The target is an FCD domain-containing protein from unclassified *Streptomyces*, and the binder is a small protein of two helices joined by a short loop. Every structure and outcome described here was computed by a predictive model. None was measured in the laboratory.

Target sequence: MREAIRTLVARGVLVSSQGRRARVAVPAPAVLEQIIDFRLSQNSMDMVDLLDTRRVIEAELARRAAVRVATGEGSMTDVVRALDAMGGAGGDREAFIAADLAFHQAVAELAASGLFSFVLTAMNGILLDSRRASYHGRERRGAGQEATVEAHRRIADAIAAGEGDRAAEAMTAHLAETGHDLGL

Starting binder sequence: HRRRRARRRIRQLTYALRRLAYSIIDFVESVDVDDEDGEESLEYALDIAQRLIDEADEIERRYQ

In the predicted complex, both binder helices lay against the target. Along helix 1, binder L13 packed on target V56, I57 and E60, L17 on I57 and F116, and F27 on I35, F38 and R39. Charged residues flanked this greasy strip: binder R5 paired with target E169, R9 with D165, and R19 with D49. On helix 2, Y44 packed on target V24, I48 on F118, and R51 and L52 on L115, while E55 formed a salt bridge with R64. This design was the first reference. Each variant below was made from the reference of its moment.

## Positions 44, 48 and 52

Three swaps fell along helix 2: Y to Q at position 44, I to W at 48 and L to I at 52. Computed binding went down by a large margin, and the reference stayed. The old side chains had packed on target V24, F118 and L115 respectively. The model gave no trustworthy placement for the variant, so the new contacts cannot be read. Glutamine's polarity may have suited the V24 site poorly, but the swaps came together and none can be singled out.

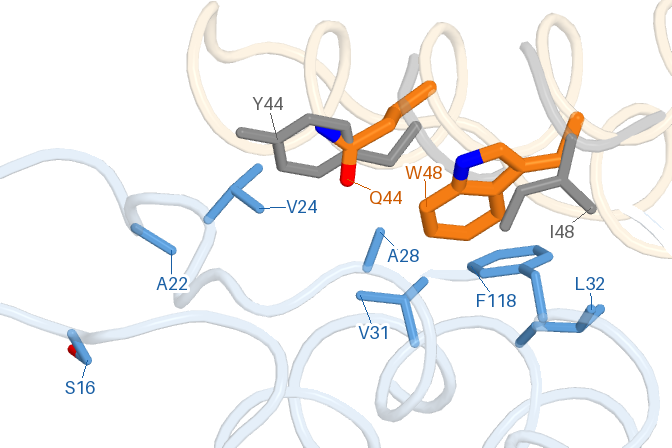
Y44Q and I48W, with the old side chains in gray, the new ones in orange and the target's residues, including V24, V31 and F118, in blue. The close-ups each come from a single predicted structure, whose polar contacts are dashed; some don't hold up in repeat predictions, and the text doesn't count them.

## Positions 27, 32 and 55

This variant combined F to V at position 27, late in helix 1, D to N at 32 in the loop, and E to D at 55 on helix 2. It was far inferior by the score and was dropped. F27 had packed on target I35, F38 and R39, and E55 had paired with R64 while resting on L115 and F116. D32 had no steady contact to lose. Again the predicted placement was unreliable. Valine and aspartate are both smaller than what they replaced, which may have left those sites underfilled.

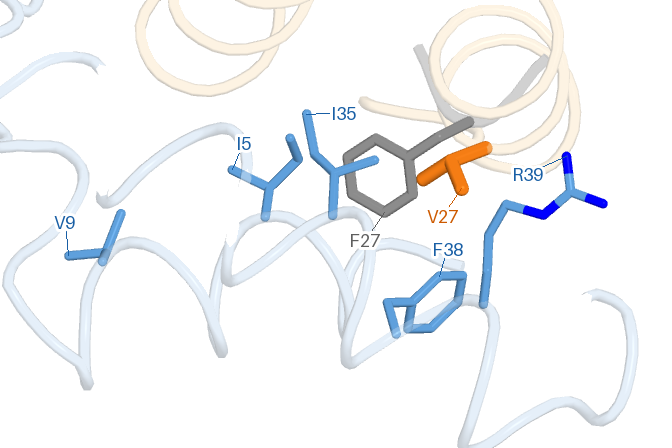
F27V beside target I5, V9, I35, F38 and R39.

## Positions 10, 52 and 55

The swaps were I to M at position 10 on helix 1, with L to K at 52 and E to Q at 55 on helix 2. By the score the variant fell far below the reference, which was kept. I10 had only grazed target E60. L52 had packed on L115, and E55 had held its salt bridge with R64. No dependable pose emerged, but lysine brings a charge to a greasy site and glutamine cannot form a salt bridge, so either could plausibly have hurt.

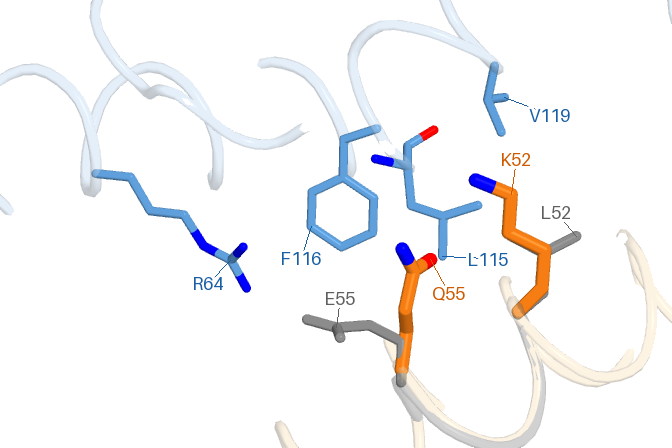
E55Q and L52K, with the variant laid onto the earlier design's pose, near target R64, L115, F116 and V119.

## Positions 5, 19 and 59

Here R became Q at position 5 and F at position 19, both on helix 1, while I became S at 59 on helix 2. The variant was inferior by the score, though not drastically, and the reference held. Q5 kept only a light touch on target E169, where R5 had made a salt bridge. F19 packed on M45 and D49 but gave up the charge pairing with D49. S59 lost a faint contact with R64 and F116. The pose also shifted, and S23 lost its hydrogen bond to R39. The loss of two salt bridges is a likely, unproven, contributor.

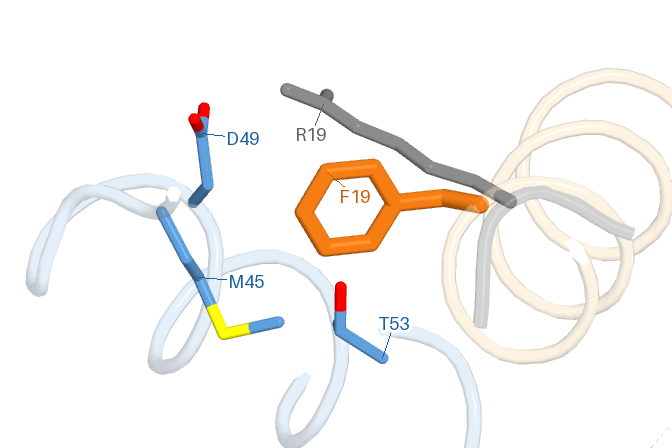
R19F beside target M45, D49 and T53.

## Positions 19, 44 and 45

R to I at position 19 on helix 1 was joined by Y to F at 44 and A to L at 45 on helix 2. Computed binding dropped steeply, leaving the reference in place. I19 had no steady contact, whereas R19 had both packed on and paired with target D49. F44 moved from V24 to A28, and L45 gained packing on V31. The extra greasy contact evidently did not make up for the rest. An uncharged isoleucine cannot pair with D49, which may be part of the reason.

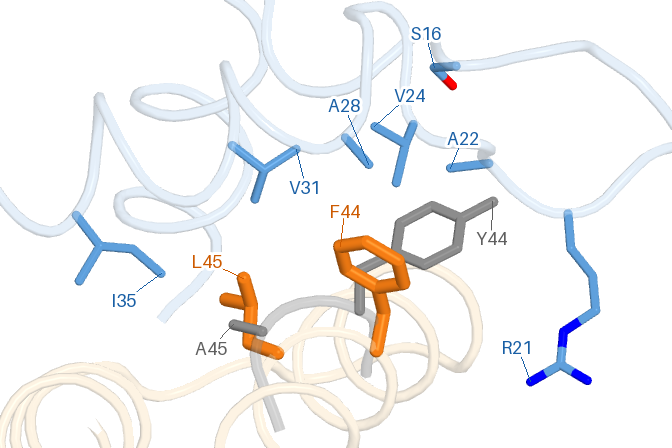
Y44F and A45L near target residues including V24, A28, V31 and I35.

## Positions 23, 29 and 51

The swaps were S to H at position 23 and E to D at 29, both on helix 1, and R to M at 51 on helix 2. This variant was superior by the score and became the new reference, carrying all three swaps forward. H23 kept the hydrogen bond to target R39 and exchanged its packing on R39 for packing on M45. D29 merely brushed M1. M51 still packed on L115, where an uncharged side chain plausibly suits leucine better than arginine does. The pose shifted too, bringing L20 onto I36 and I24 onto I35, so the gain cannot be assigned to one swap.

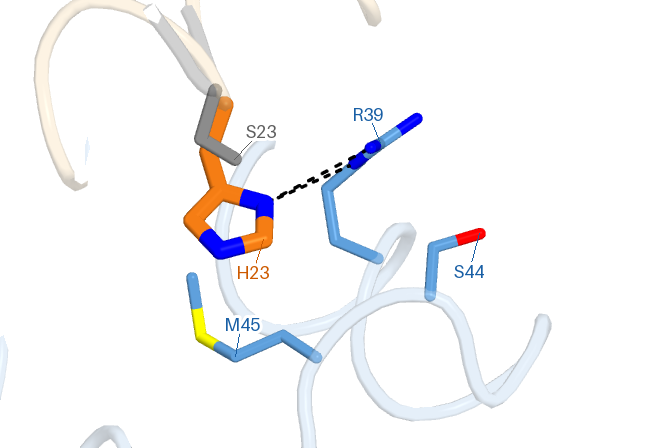
S23H beside target R39, S44 and M45.

## Positions 27, 37 and 52

F to M at position 27 on helix 1 came with D to N at 37 and L to I at 52 on helix 2. The result was a large fall in computed binding, and the reference did not change. M27 still packed on target I35 and F38, as F27 had. N37 lightly touched V9, S16 and S17. I52, however, only grazed L115, on which L52 had packed, and R19 lost its contacts with D49. Y44 gained a hydrogen bond to the backbone of A28. The weakened hold on L115 and D49 may explain part of the fall.

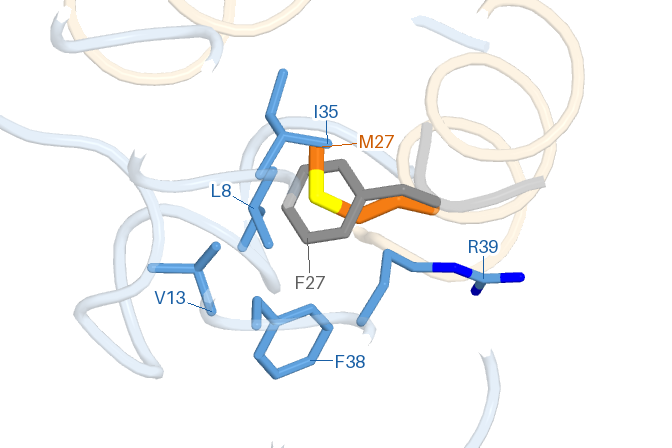
F27M near target L8, V13, I35, F38 and R39.

## Positions 22, 41 and 44

Y became N at position 22 on helix 1, while on helix 2 S became F at 41 and Y became D at 44. Computed binding went up, and this variant replaced the reference with all three swaps in place. Position 22 had no steady contact before or after. S41 had touched nothing steadily, but F41 packed on target V31, Q34 and I35, a plausible source of the gain since a large aromatic ring can cover greasy surface. D44 packed on P27 and V31, where Y44 had packed on A28 and V31. The pose shifted, and H23 added a hydrogen bond from its backbone to R39.

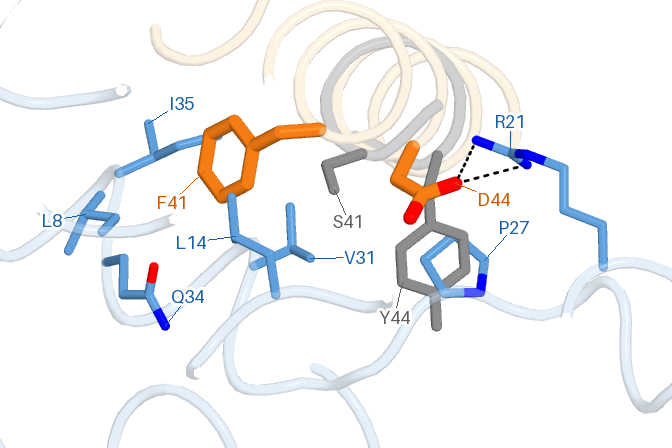
Y44D and S41F near target residues including P27, V31, Q34 and I35.

## Positions 20, 24 and 41

On helix 1, L became F at position 20 and I became E at 24; on helix 2, F became A at 41. The score put this variant far behind the reference, which remained. L20 had packed on target L32, I36 and V119, I24 on L32, and F41 on V31, Q34 and I35. The model no longer placed the binder with any assurance. A charged glutamate facing L32 and the removal of the ring at 41 are both reasonable suspects.

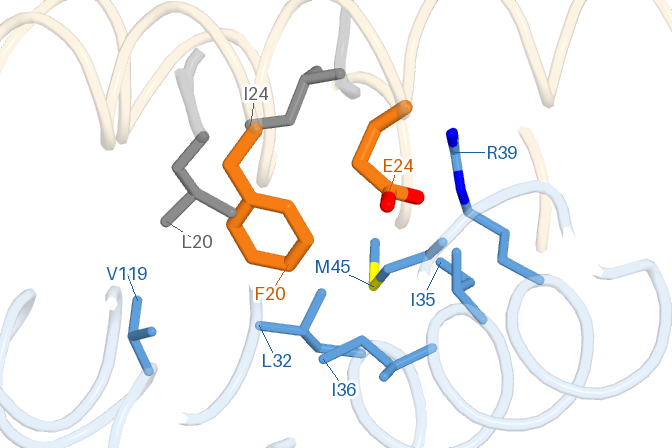
L20F and I24E near target L32, I35, I36, R39, M45 and V119.

## Positions 13, 30 and 41

L to K at position 13 and S to V at 30 altered helix 1, and F to L at 41 altered helix 2. This variant was much inferior by the score, so the reference stood. K13 gained a salt bridge with target E60 but lost its packing on V56, I57 and F116, and its charge sat near that of R64. L41 kept V31 but let go of Q34 and I35. V30 made no steady contact, like S30 before it. One new salt bridge probably could not repay the lost greasy packing.

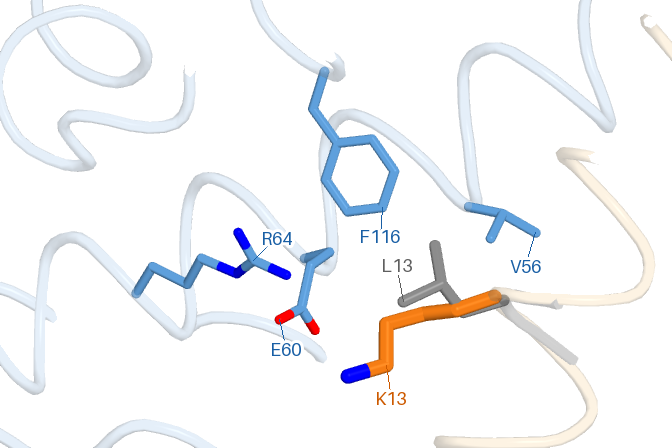
L13K near target V56, E60, R64 and F116, with the old binder laid onto the new pose.

## Positions 10, 19 and 22

All three swaps lay on helix 1: I to V at position 10, R to K at 19 and N to Y at 22. Computed binding was essentially level with the reference, which was retained. K19 kept the salt bridge with target D49 but not the packing. V10 lost a faint touch on E60, and Y22 had no steady contact, just like N22. Lysine carries the same positive charge as arginine, which fits the small effect.

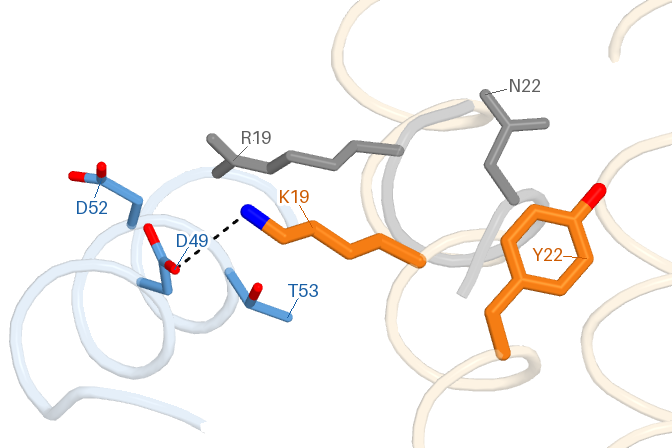
R19K and N22Y near target D49, D52 and T53.

## Positions 12, 19 and 44

Q to M at position 12 and R to Y at 19 changed helix 1, and D to S at 44 changed helix 2. By the score there was little to separate this variant from the reference, which was kept. M12 packed on target V56, which Q12 had only grazed. Y19 packed on M45 and D49 without a salt bridge, and S44 held V31 but not P27. R9 also lost its salt bridge with D165. New packing may have offset the lost charge pairs.

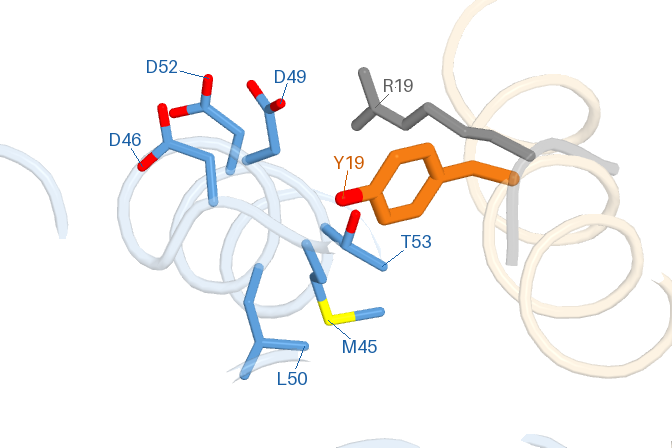
R19Y near target M45, D46, D49, L50, D52 and T53.

## Positions 23, 34 and 38

H to W at position 23 on helix 1, D to W at 34 in the loop, and G to V at 38 on helix 2 made up this variant. It was inferior by the score, and the reference stayed. W23 packed on target M45, D49 and L50 and kept the backbone hydrogen bond to R39, but lost the one made by the histidine side chain. W34 made no steady contact, whereas D34 had formed a salt bridge with R6. V38 gained packing on I5. The missing charge pair at R6 may have mattered.

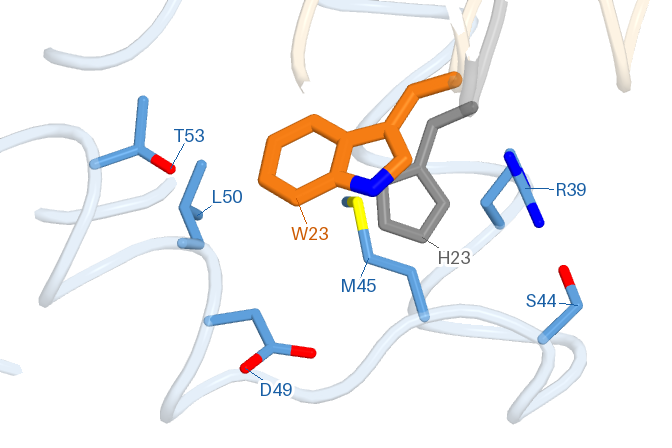
H23W near target R39, S44, M45, D49, L50 and T53.

## Positions 37, 48 and 52

Helix 2 took all the swaps: D to P at position 37, I to F at 48 and L to I at 52. Computed binding went down sharply, and the reference was unchanged. F48 packed on target P27, L32, L115 and F118, giving up only V31. I52 still packed on L115, and P37 lost just a light touch on V9 and S17. R9 even gained a salt bridge with E169. The contacts do not explain so large a drop.

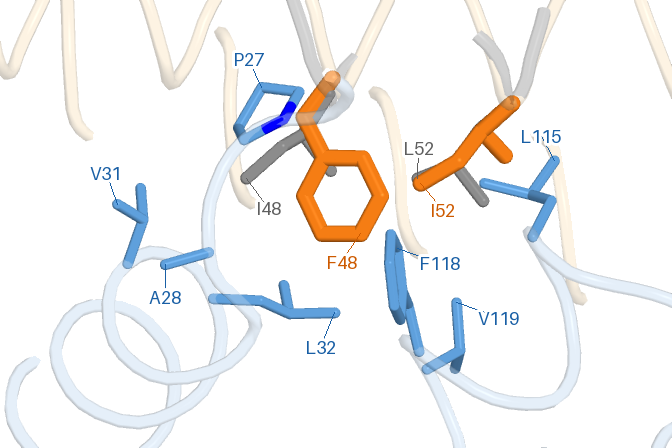
I48F and L52I near target residues including P27, V31, L32, L115 and F118.

## Positions 13, 23 and 36

L to A at position 13 and H to S at 23 fell on helix 1, and E to A at 36 on helix 2. The variant was far inferior by the score and was set aside. A13 only grazed target V56, where L13 had packed on V56, I57, E60 and F116. S23 kept its side chain's hydrogen bond to R39 but lost the backbone one and the packing on M45. Position 36 had no steady contact either way. Alanine is probably too small to fill the site at 13.

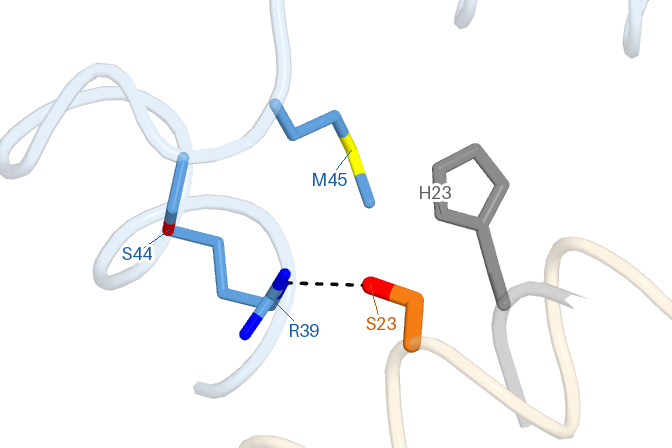
H23S beside target R39, S44 and M45.

## Positions 26, 33 and 37

D to E at position 26 on helix 1 was combined with V to P at 33 in the loop and D to E at 37 on helix 2. The score barely distinguished the variant from the reference, which was retained. E26 formed a salt bridge with target R39, which D26 had only grazed. P33 lost the packing on I5, E37 lost its faint touches on V9 and S17, and H23 lost its backbone hydrogen bond to R39. The gain and the losses may roughly have cancelled.

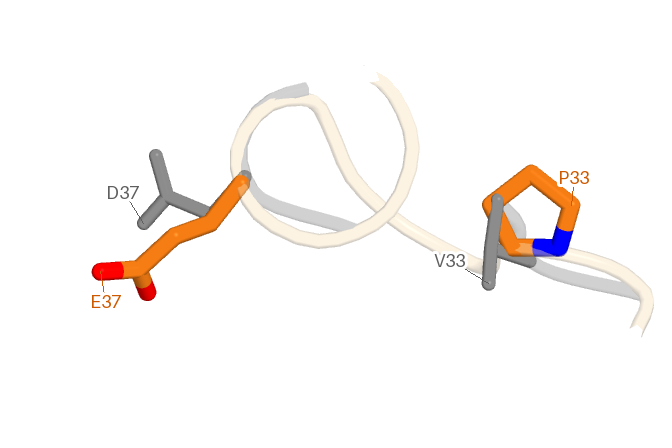
D37E and V33P, with the old binder laid onto the new pose; no target residue is close enough to be drawn.

## Positions 9, 31 and 40

The swaps were R to M at position 9 on helix 1, V to T at 31 in the loop and E to T at 40 on helix 2. Computed binding hardly moved, and the reference held. M9 still packed on target A168 but gave up the salt bridge with D165, along with arginine's proximity to the like-charged R63. T31 lost packing on I5, and T40 a light touch on R21. R19 gained a hydrogen bond to T53. Relief from the like charge at R63 may have balanced the lost salt bridge.

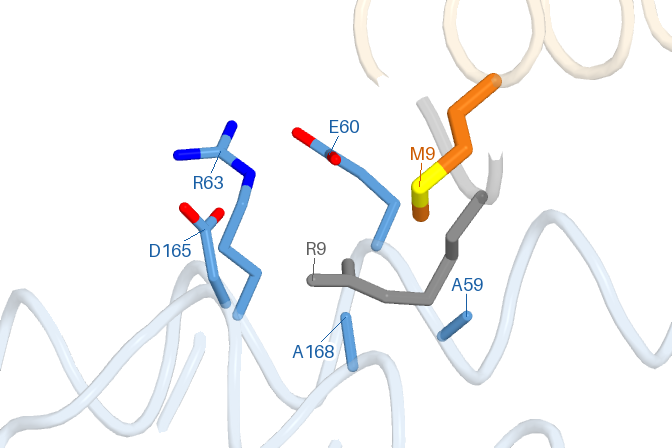
R9M near target A59, E60, R63, D165 and A168.

## The best design

The overall best was the variant with N22, F41 and D44, which also carried H23, D29 and M51 from the earlier improvement. It was superior to the starting design by the score, and its predicted interface was confident.

Final binder sequence: HRRRRARRRIRQLTYALRRLANHIIDFVDSVDVDDEDGEEFLEDALDIAQMLIDEADEIERRYQ

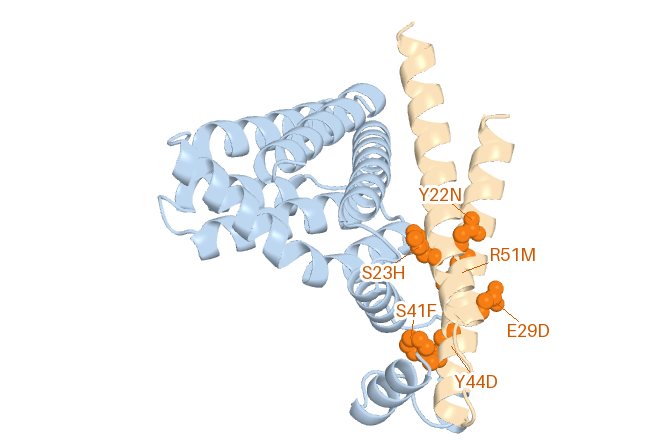
The whole final complex, with the target in pale blue, the binder in pale orange and the side chains that differ from the start as orange spheres.

## What this target wants from a binder

The predictions favor a greasy core on both helices. On helix 1, position 13 calls for a leucine-sized greasy side chain against target V56, I57 and F116; variants with lysine or alanine there fell far behind. Phenylalanine at 27 faces I35 and F38, and variants with valine or methionine did badly. On helix 2, phenylalanine at 41 suits V31, Q34 and I35, isoleucine at 48 meets P27, V31 and F118, and leucine at 52 meets L115. Every variant altering 48 or 52 scored far worse, but always with other swaps alongside, so the blame is shared.

Charge helps at the rim. Glutamate at 55 pairs with target R64, and both variants that changed it fell far behind, again in company. At 19, lysine or tyrosine came out level with arginine, while variants with phenylalanine or isoleucine were inferior, so contact with D49 seems useful without strictly requiring a charge. Histidine at 23, which bonds to R39 and packs on M45, was part of one improvement, and variants with tryptophan or serine there scored lower. Position 9 looks forgiving, since methionine cost little.

The things to avoid are charge or undersized side chains in the greasy core, and the assumption that more packing always helps: phenylalanine at 48 kept plenty of contacts in a variant that still fell far behind. Because swaps were always made in threes, these are leanings for single positions, not proofs.